User: How does a small helical protein grip a surface that mixes greasy and charged side chains, when burying a charge means stripping away its water? The target is a BRCT domain-containing protein, and the binder is a 63-residue minibinder.

Target sequence: MIDLTRMHVSFTGRLKTMNRKQAMALASACGAFSQTQPTASTQLIVVGVIEKPFTEELSTKKIAYAHEFNLPTINELQFLEWCELKIAQRIQNLE

Starting binder: MEEEEEEEELIEILAALLALFRSMVRNAEKKGDGEDKEAEKLFQKLIKLVEDALEERSEKEEA

Backbone model:
Amino acid sequence: MIDLTRMHVSFTGRLKTMNRKQAMALASACGAFSQTQPTASTQLIVVGVIEKPFTEELSTKKIAYAHEFNLPTINELQFLEWCELKIAQRIQNLE
Amino acid sequence: MEEEEEEEELIEILAALLALFRSMVRNAEKKGDGEDKEAEKLFQKLIKLVEDALEERSEKEEA
Repeated sequence: MIDLTRMHVSFTGRLKTMNRKQAMALASACGAFSQTQPTASTQLIVVGVIEKPFTEELSTKKIAYAHEFNLPTINELQFLEWCELKIAQRIQNLE
Repeated sequence: MEEEEEEEELIEILAALLALFRSMVRNAEKKGDGEDKEAEKLFQKLIKLVEDALEERSEKEEA
């Protein structure tokens, strides 16, 4: 399981369960630093669904950035699994 | 770590997450994928955990 705590993360593609603003808020609430676009400080990219079957430029741009900097990628389910674990831990500490 | 300011901040975060999780369940139901049923169960379990935690806090404040 990848731990995103204090990682600078960026999102690409369309998340199935949430929009971009919700994903960024969730990531921050769980302890990650969310970014609108990848930068040199970006450490991981969350890859959602790419819904543009006839365009390669958009996916090439963000995926090429990940490859150039050898950034790890995870999918939406892996991101959510991490978020769930962090939230459950916070709730358990509350009790 | 058990300061009142940290607890209030956590409560606000949980309330925002509750609204977010309810939206996520609605989106998963609209997709209707079989794989999403496991994610939906996970979110529903989280919703109950957050709701129970918020209810317990409200009862403590009244008592």

Reply: It needs nonpolar groups that fit together, and partners for any charges it covers. Every structure and change in binding here is predicted, not measured.

User: The starting binder has no reliable placement, so its contacts are unknown. Round 1 mutates E7 in its first helix and L42 and V50 in its second. Is E7I+L42N+V50F a stronger or weaker candidate?

Reply: Weaker, the prediction suggests. The placement is still uncertain, so contacts cannot explain why. The starting sequence remains the working design.

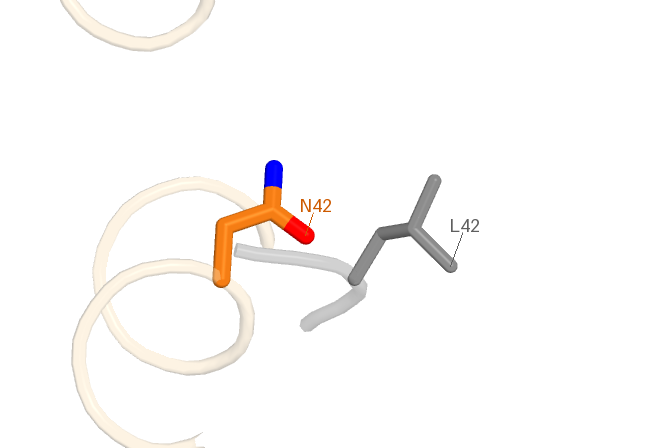
L42N, with the old binder overlaid on the new pose and no target residue near enough to draw; close-ups show old side chains in gray, new ones in orange and target residues in blue. Here and below, any dashes link polar atoms that lie close in one sampled model; some don't hold up in repeat predictions, and the text doesn't count them.

User: Round 2 is L17K+F43A, one mutation in each helix, again without known contacts. Does it tend to improve or spoil binding?

Reply: It tends to spoil predicted binding, and no convincing pose emerges. Losing two large hydrophobic side chains may weaken the fold or a potential binding face. Neither mutation is kept.

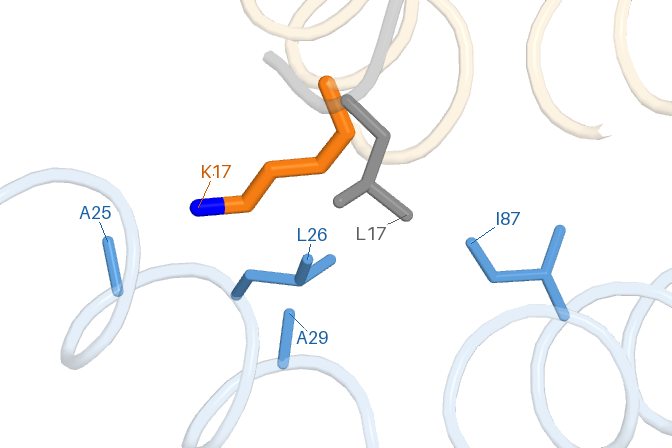
L17K with target residues A25, L26, A29 and I87.

User: Round 3 changes K45 in the second helix, also with no established partner. Assess whether K45R damages binding.

Reply: It doesn't; predicted binding improves. The binder now settles into a credible pose, with R45 forming a salt bridge to target E84. Lysine is positive too, so arginine's reach and its broad, hydrogen-bonding guanidinium group probably make the difference. K45R enters the working design.

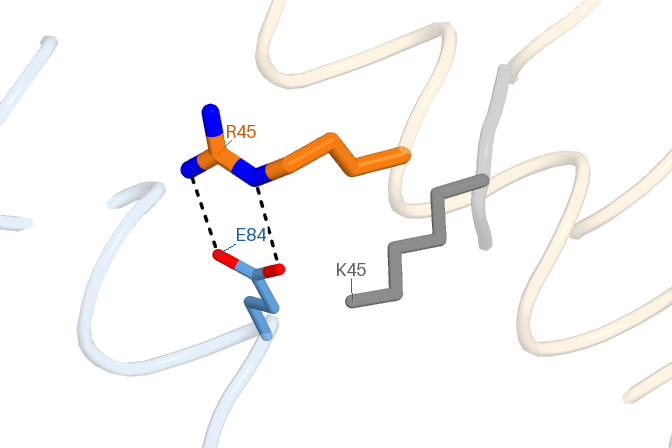
K45R with target E84.

User: Neighboring L46 rests against target E84. What does L46I do to affinity in round 4?

Reply: It leaves predicted affinity about where it was. I46 lies against the same residue, suggesting that either shape serves. Elsewhere, binder M24 meets target T17, while binder K31 loses a hydrogen bond to the backbone of target K16. L46 stays.

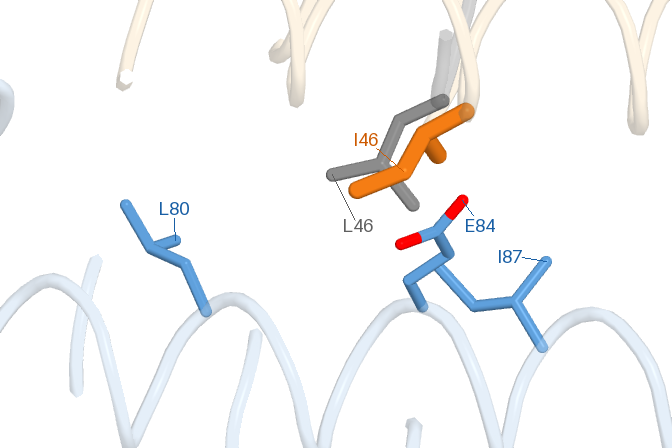
L46I with target L80, E84 and I87.

User: S23, in the first helix, only grazes target Q22. Would the binder bind better or worse after S23T in round 5?

Reply: Neither; it is expected to be similar. T23 makes no lasting target contact, so this position seems peripheral. The mutation is left out.

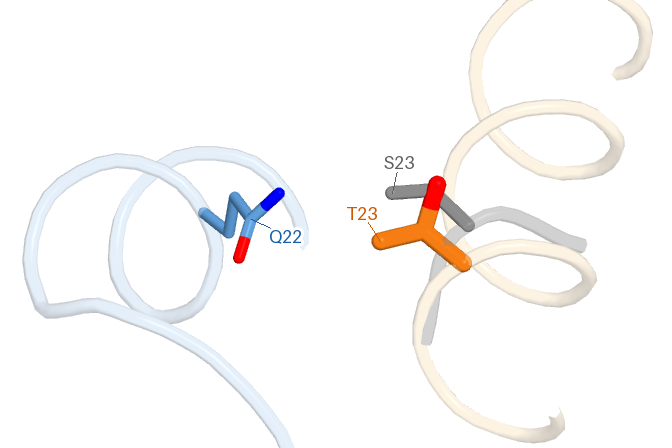
S23T with target Q22.

User: Round 6 is E6R+M24F, both in the first helix. E6 has no consistent partner, while M24 sits against target M18 and Q22. Does the pair reduce the binder's hold?

Reply: Yes, the predicted hold is greatly reduced, and the pose becomes unreliable. A rigid ring may fit poorly where methionine could bend, or the charge reversal may be responsible. This round cannot separate them, and both are dropped.

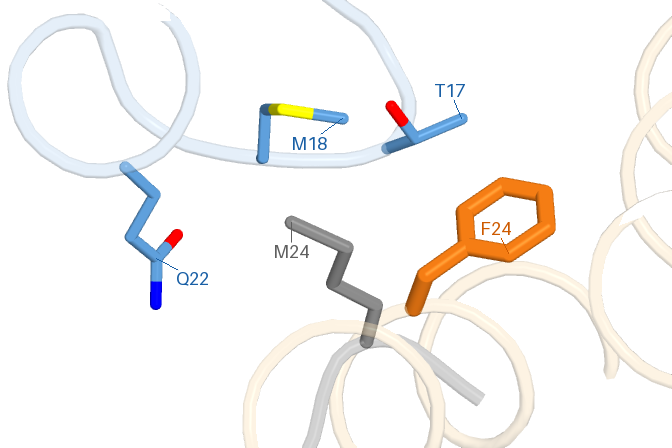
M24F with target T17, M18 and Q22.

User: Round 7 is M24F+L42I+E56R. M24 touches target M18 and Q22. In the second helix, L42 touches target L80 and E81, and E56 lies near the like-charged target E95. Stronger or weaker?

Reply: Stronger, by the prediction, and all three are carried forward. F24 rests on target T17, I42 adds target E84 to the contacts leucine made, and R56 brushes target I91. Binder L14 takes over target I87 from binder L17 and F21, among other shifts. Relieving repulsion from target E95 plausibly helps, though no mutation can take sole credit. Phenylalanine at 24 is evidently acceptable in this setting.

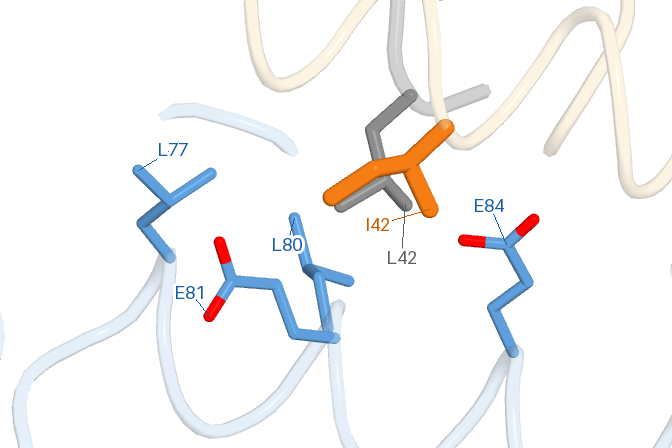
L42I with target L77, L80, E81 and E84.

User: I42 now lies across target L80, E81 and E84. Does I42M improve or spoil binding in round 8?

Reply: It spoils it, in the model. M42 reaches the same residues, while target I87 passes from binder L14 to F21, so the contacts offer little explanation. Perhaps compact isoleucine fits more snugly, or flexible methionine pays more to be held still. I42 stays.

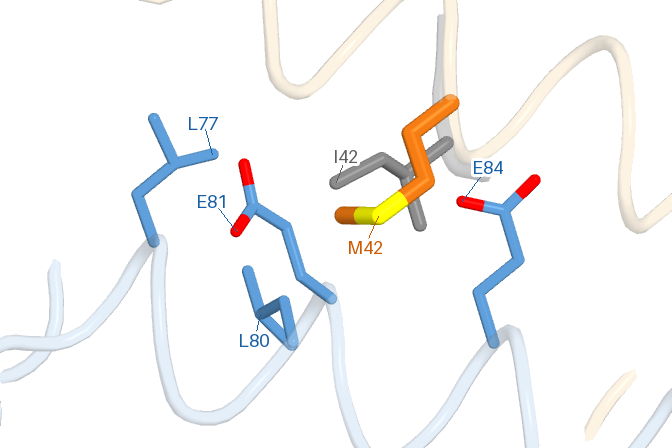
I42M with target L77, L80, E81 and E84.

User: Round 9 is E35M+E38D+L46M, all in the second helix. E35 forms a salt bridge with target K16, E38 touches target L77, and L46 touches target E84 and I87. Assess whether this damages binding.

Reply: It doesn't; computed binding is stable. M35 gives up the bridge, D38 still meets target L77, and M46 keeps leucine's partners while adding target C83. Binder L20 leaves target M18. Either that bridge is dispensable or gains offset its loss. The working design is unchanged.

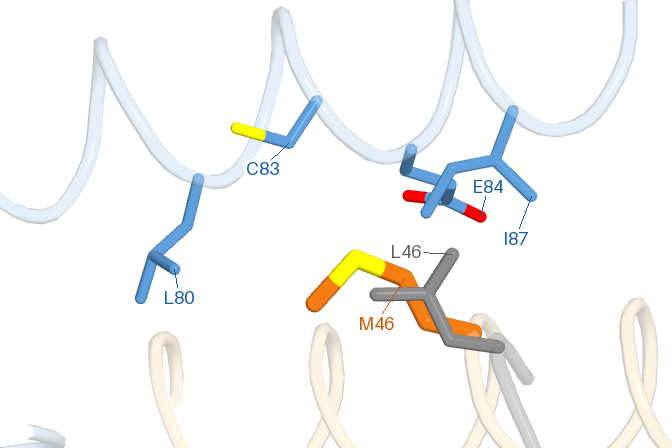
L46M with target L80, C83, E84 and I87.

User: Round 10 is L17R+E38Q+I42T. L17 leans on target L26, E38 on target L77, and I42 on target L80, E81 and E84. What happens to affinity?

Reply: Predicted affinity falls sharply, and the binder loses its defined placement. Arginine puts a charge where leucine met leucine, and threonine shrinks a nonpolar contact while adding a hydroxyl. Either could be costly, as the earlier losing sets with K17 or N42 also suggest, but none of these mutations is isolated. All three are discarded.

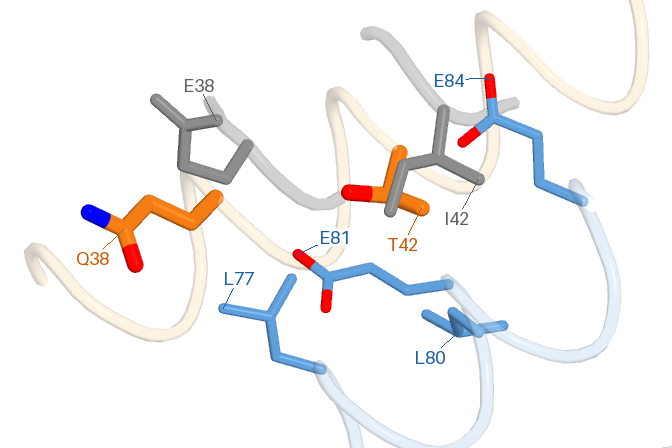
I42T and E38Q with target L77, L80, E81 and E84.

User: D36, early in the second helix, makes only glancing contact with target K16. Better or worse after D36S in round 11?

Reply: Better, according to the model, so it is kept. S36 is just as marginal a contact, but packing shifts elsewhere. Binder F24 gains target M18 and Q22, and binder F21 replaces L14 on target I87. Binder I13 and L17 slip off target A29 and L26. The benefit may be indirect, through how the helices sit.

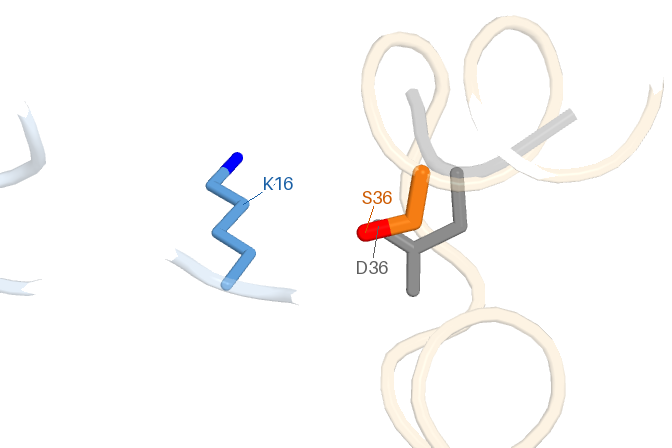
D36S with target K16.

User: Round 12 is I13L+A19P+E29V, all in the first helix. I13 skims target A29 and R90, and the other two have no regular partner. Is the hold reduced?

Reply: No, the predicted hold becomes firmer, and all three join the working design. L13 nestles against target A29, while P19 and V29 make no persistent contact. Leucine's shape may suit that small nonpolar spot, but its share is unknown. Proline usually strains a helix, so this is no general endorsement of it.

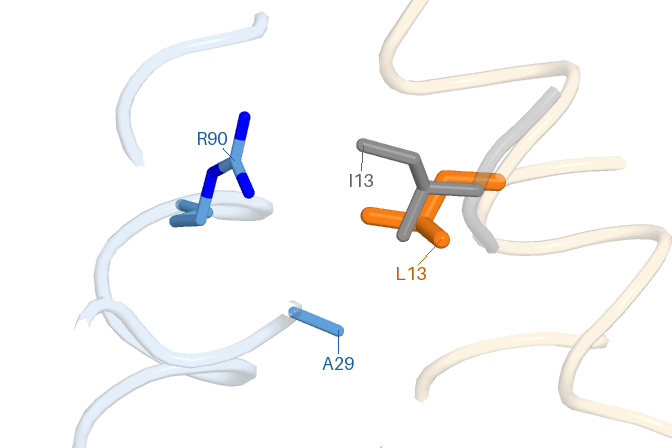
I13L with target A29 and R90.

User: Round 13 is A28G+R45Q+L46I. A28, in the first helix, brushes target T17. R45 lies along target E84 and forms a salt bridge with it, and L46 touches target E84 and I87. Stronger or weaker?

Reply: Much weaker, the prediction says. Q45 still touches target E84 but has no charge for the bridge, G28 loses its contact, and I46 keeps leucine's partners. First-helix contacts also rearrange, letting go of target I91 and L94. Since L46I alone made little difference earlier, the lost bridge and helix-loosening glycine are the likelier causes. None is kept.

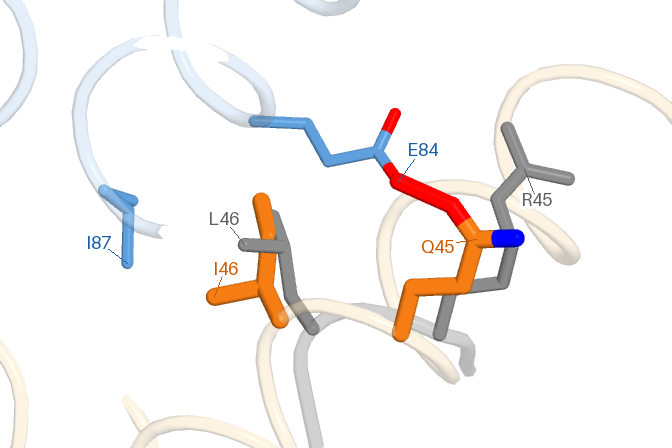
L46I and R45Q with target E84 and I87.

User: Round 14 is E2T+E6R, in the binder's N-terminal loop and first helix. Neither glutamate stays in contact with the target. Does this improve or spoil binding?

Reply: It improves computed binding, and both are adopted. Neither new residue holds a contact, so direct interactions don't explain it. Making a very acidic stretch less negative may ease repulsion within the binder or from the target. E6R and M24F now coexist, so their failure in round 6 apparently depends on the surrounding sequence.

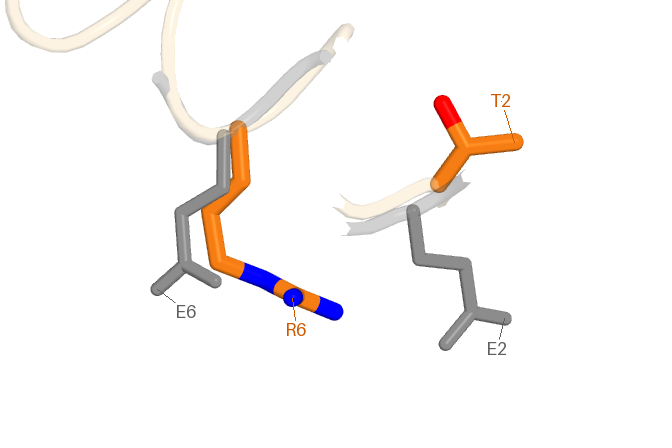
E2T and E6R, with no target residue near enough to draw.

User: D33, in the loop between the helices, sits against target K16 and forms a salt bridge with it. Assess whether D33S damages binding in round 15.

Reply: It does; predicted binding suffers. S33 only grazes the lysine, and the lost charge pairing is the likely reason. Unlike position 36, this one seems to need its aspartate, so D33 stays.

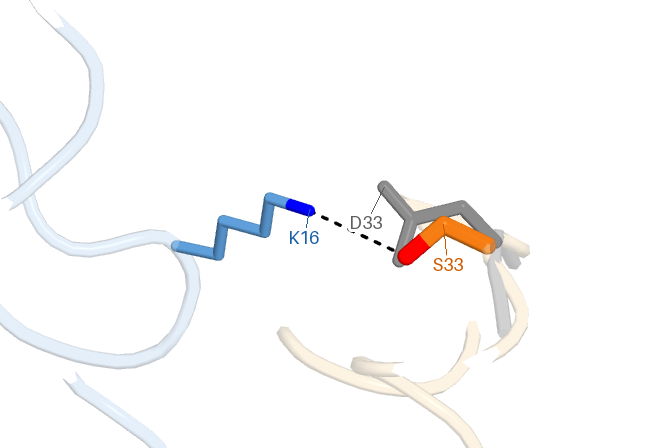
D33S with target K16.

User: Round 16 is L10M+F24V+F43L. L10 touches target R90 and L94, F24 covers target T17, M18 and Q22, and F43, in the second helix, meets target T17, M18 and L80. What does this do to affinity?

Reply: It greatly reduces predicted affinity. M10 keeps leucine's partners, but V24 loses target Q22, and L43 retains only target L80. Binder I42 also leaves target E81, and new contacts from binder L20, A28 and E35 don't compensate. Smaller side chains probably underfill the space around target T17 and M18, though the individual effects are unresolved. The set is rejected.

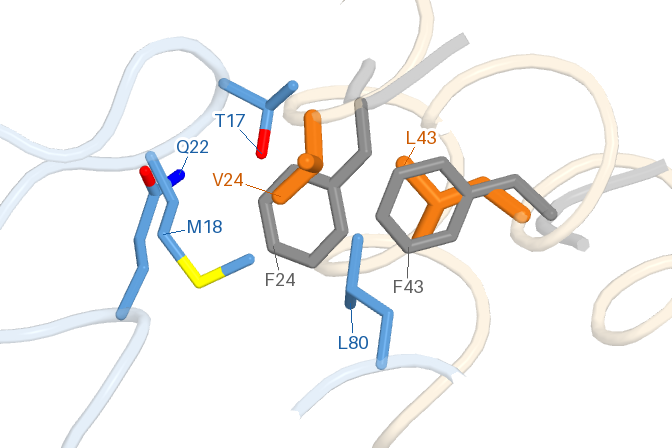
F24V and F43L with target T17, M18, Q22 and L80.

User: Which design is best overall, and what does this target want?

Reply: The working design from round 14 is best, with a confidently modelled interface and far better predicted binding than the start. It carries E2T+E6R+I13L+A19P+M24F+E29V+D36S+L42I+K45R+E56R.

Final binder: MTEEEREEELIELLAALLPLFRSFVRNAVKKGDGESKEAEKIFQRLIKLVEDALERRSEKEEA

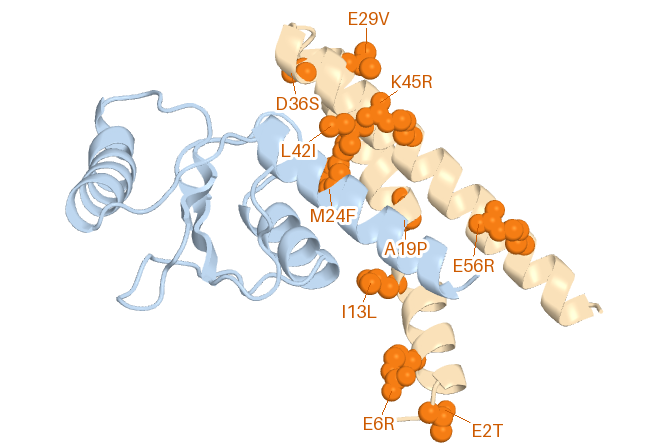
The final complex, with the target pale blue, the binder pale orange and side chains that differ from the start as orange spheres.

The predictions favor a hydrophobic face spanning both binder helices. Aromatic F24 and F43 cover target T17 and M18, and I42 lies over target L80, E81 and E84. Binder L10, L13, L14, F21, L46 and L49 extend the packing to target L94, A29, I91, L26, I87 and A88. Position 46 appears to accept several nonpolar shapes.

They also favor complementary charges around that face: R45 for target E84, D33 for target K16, and R56 for target E95, a salt bridge in the final model. The first two have support from single mutations, while the bridge from binder E35 to target K16 seems more expendable.

They argue against neutralizing D33 or placing methionine at 42. More tentatively, because the evidence comes from combined mutations, they disfavor losing the charge at 45, positive residues at 17, polar ones at 42, smaller side chains at 24 and 43, and an acid facing target E95.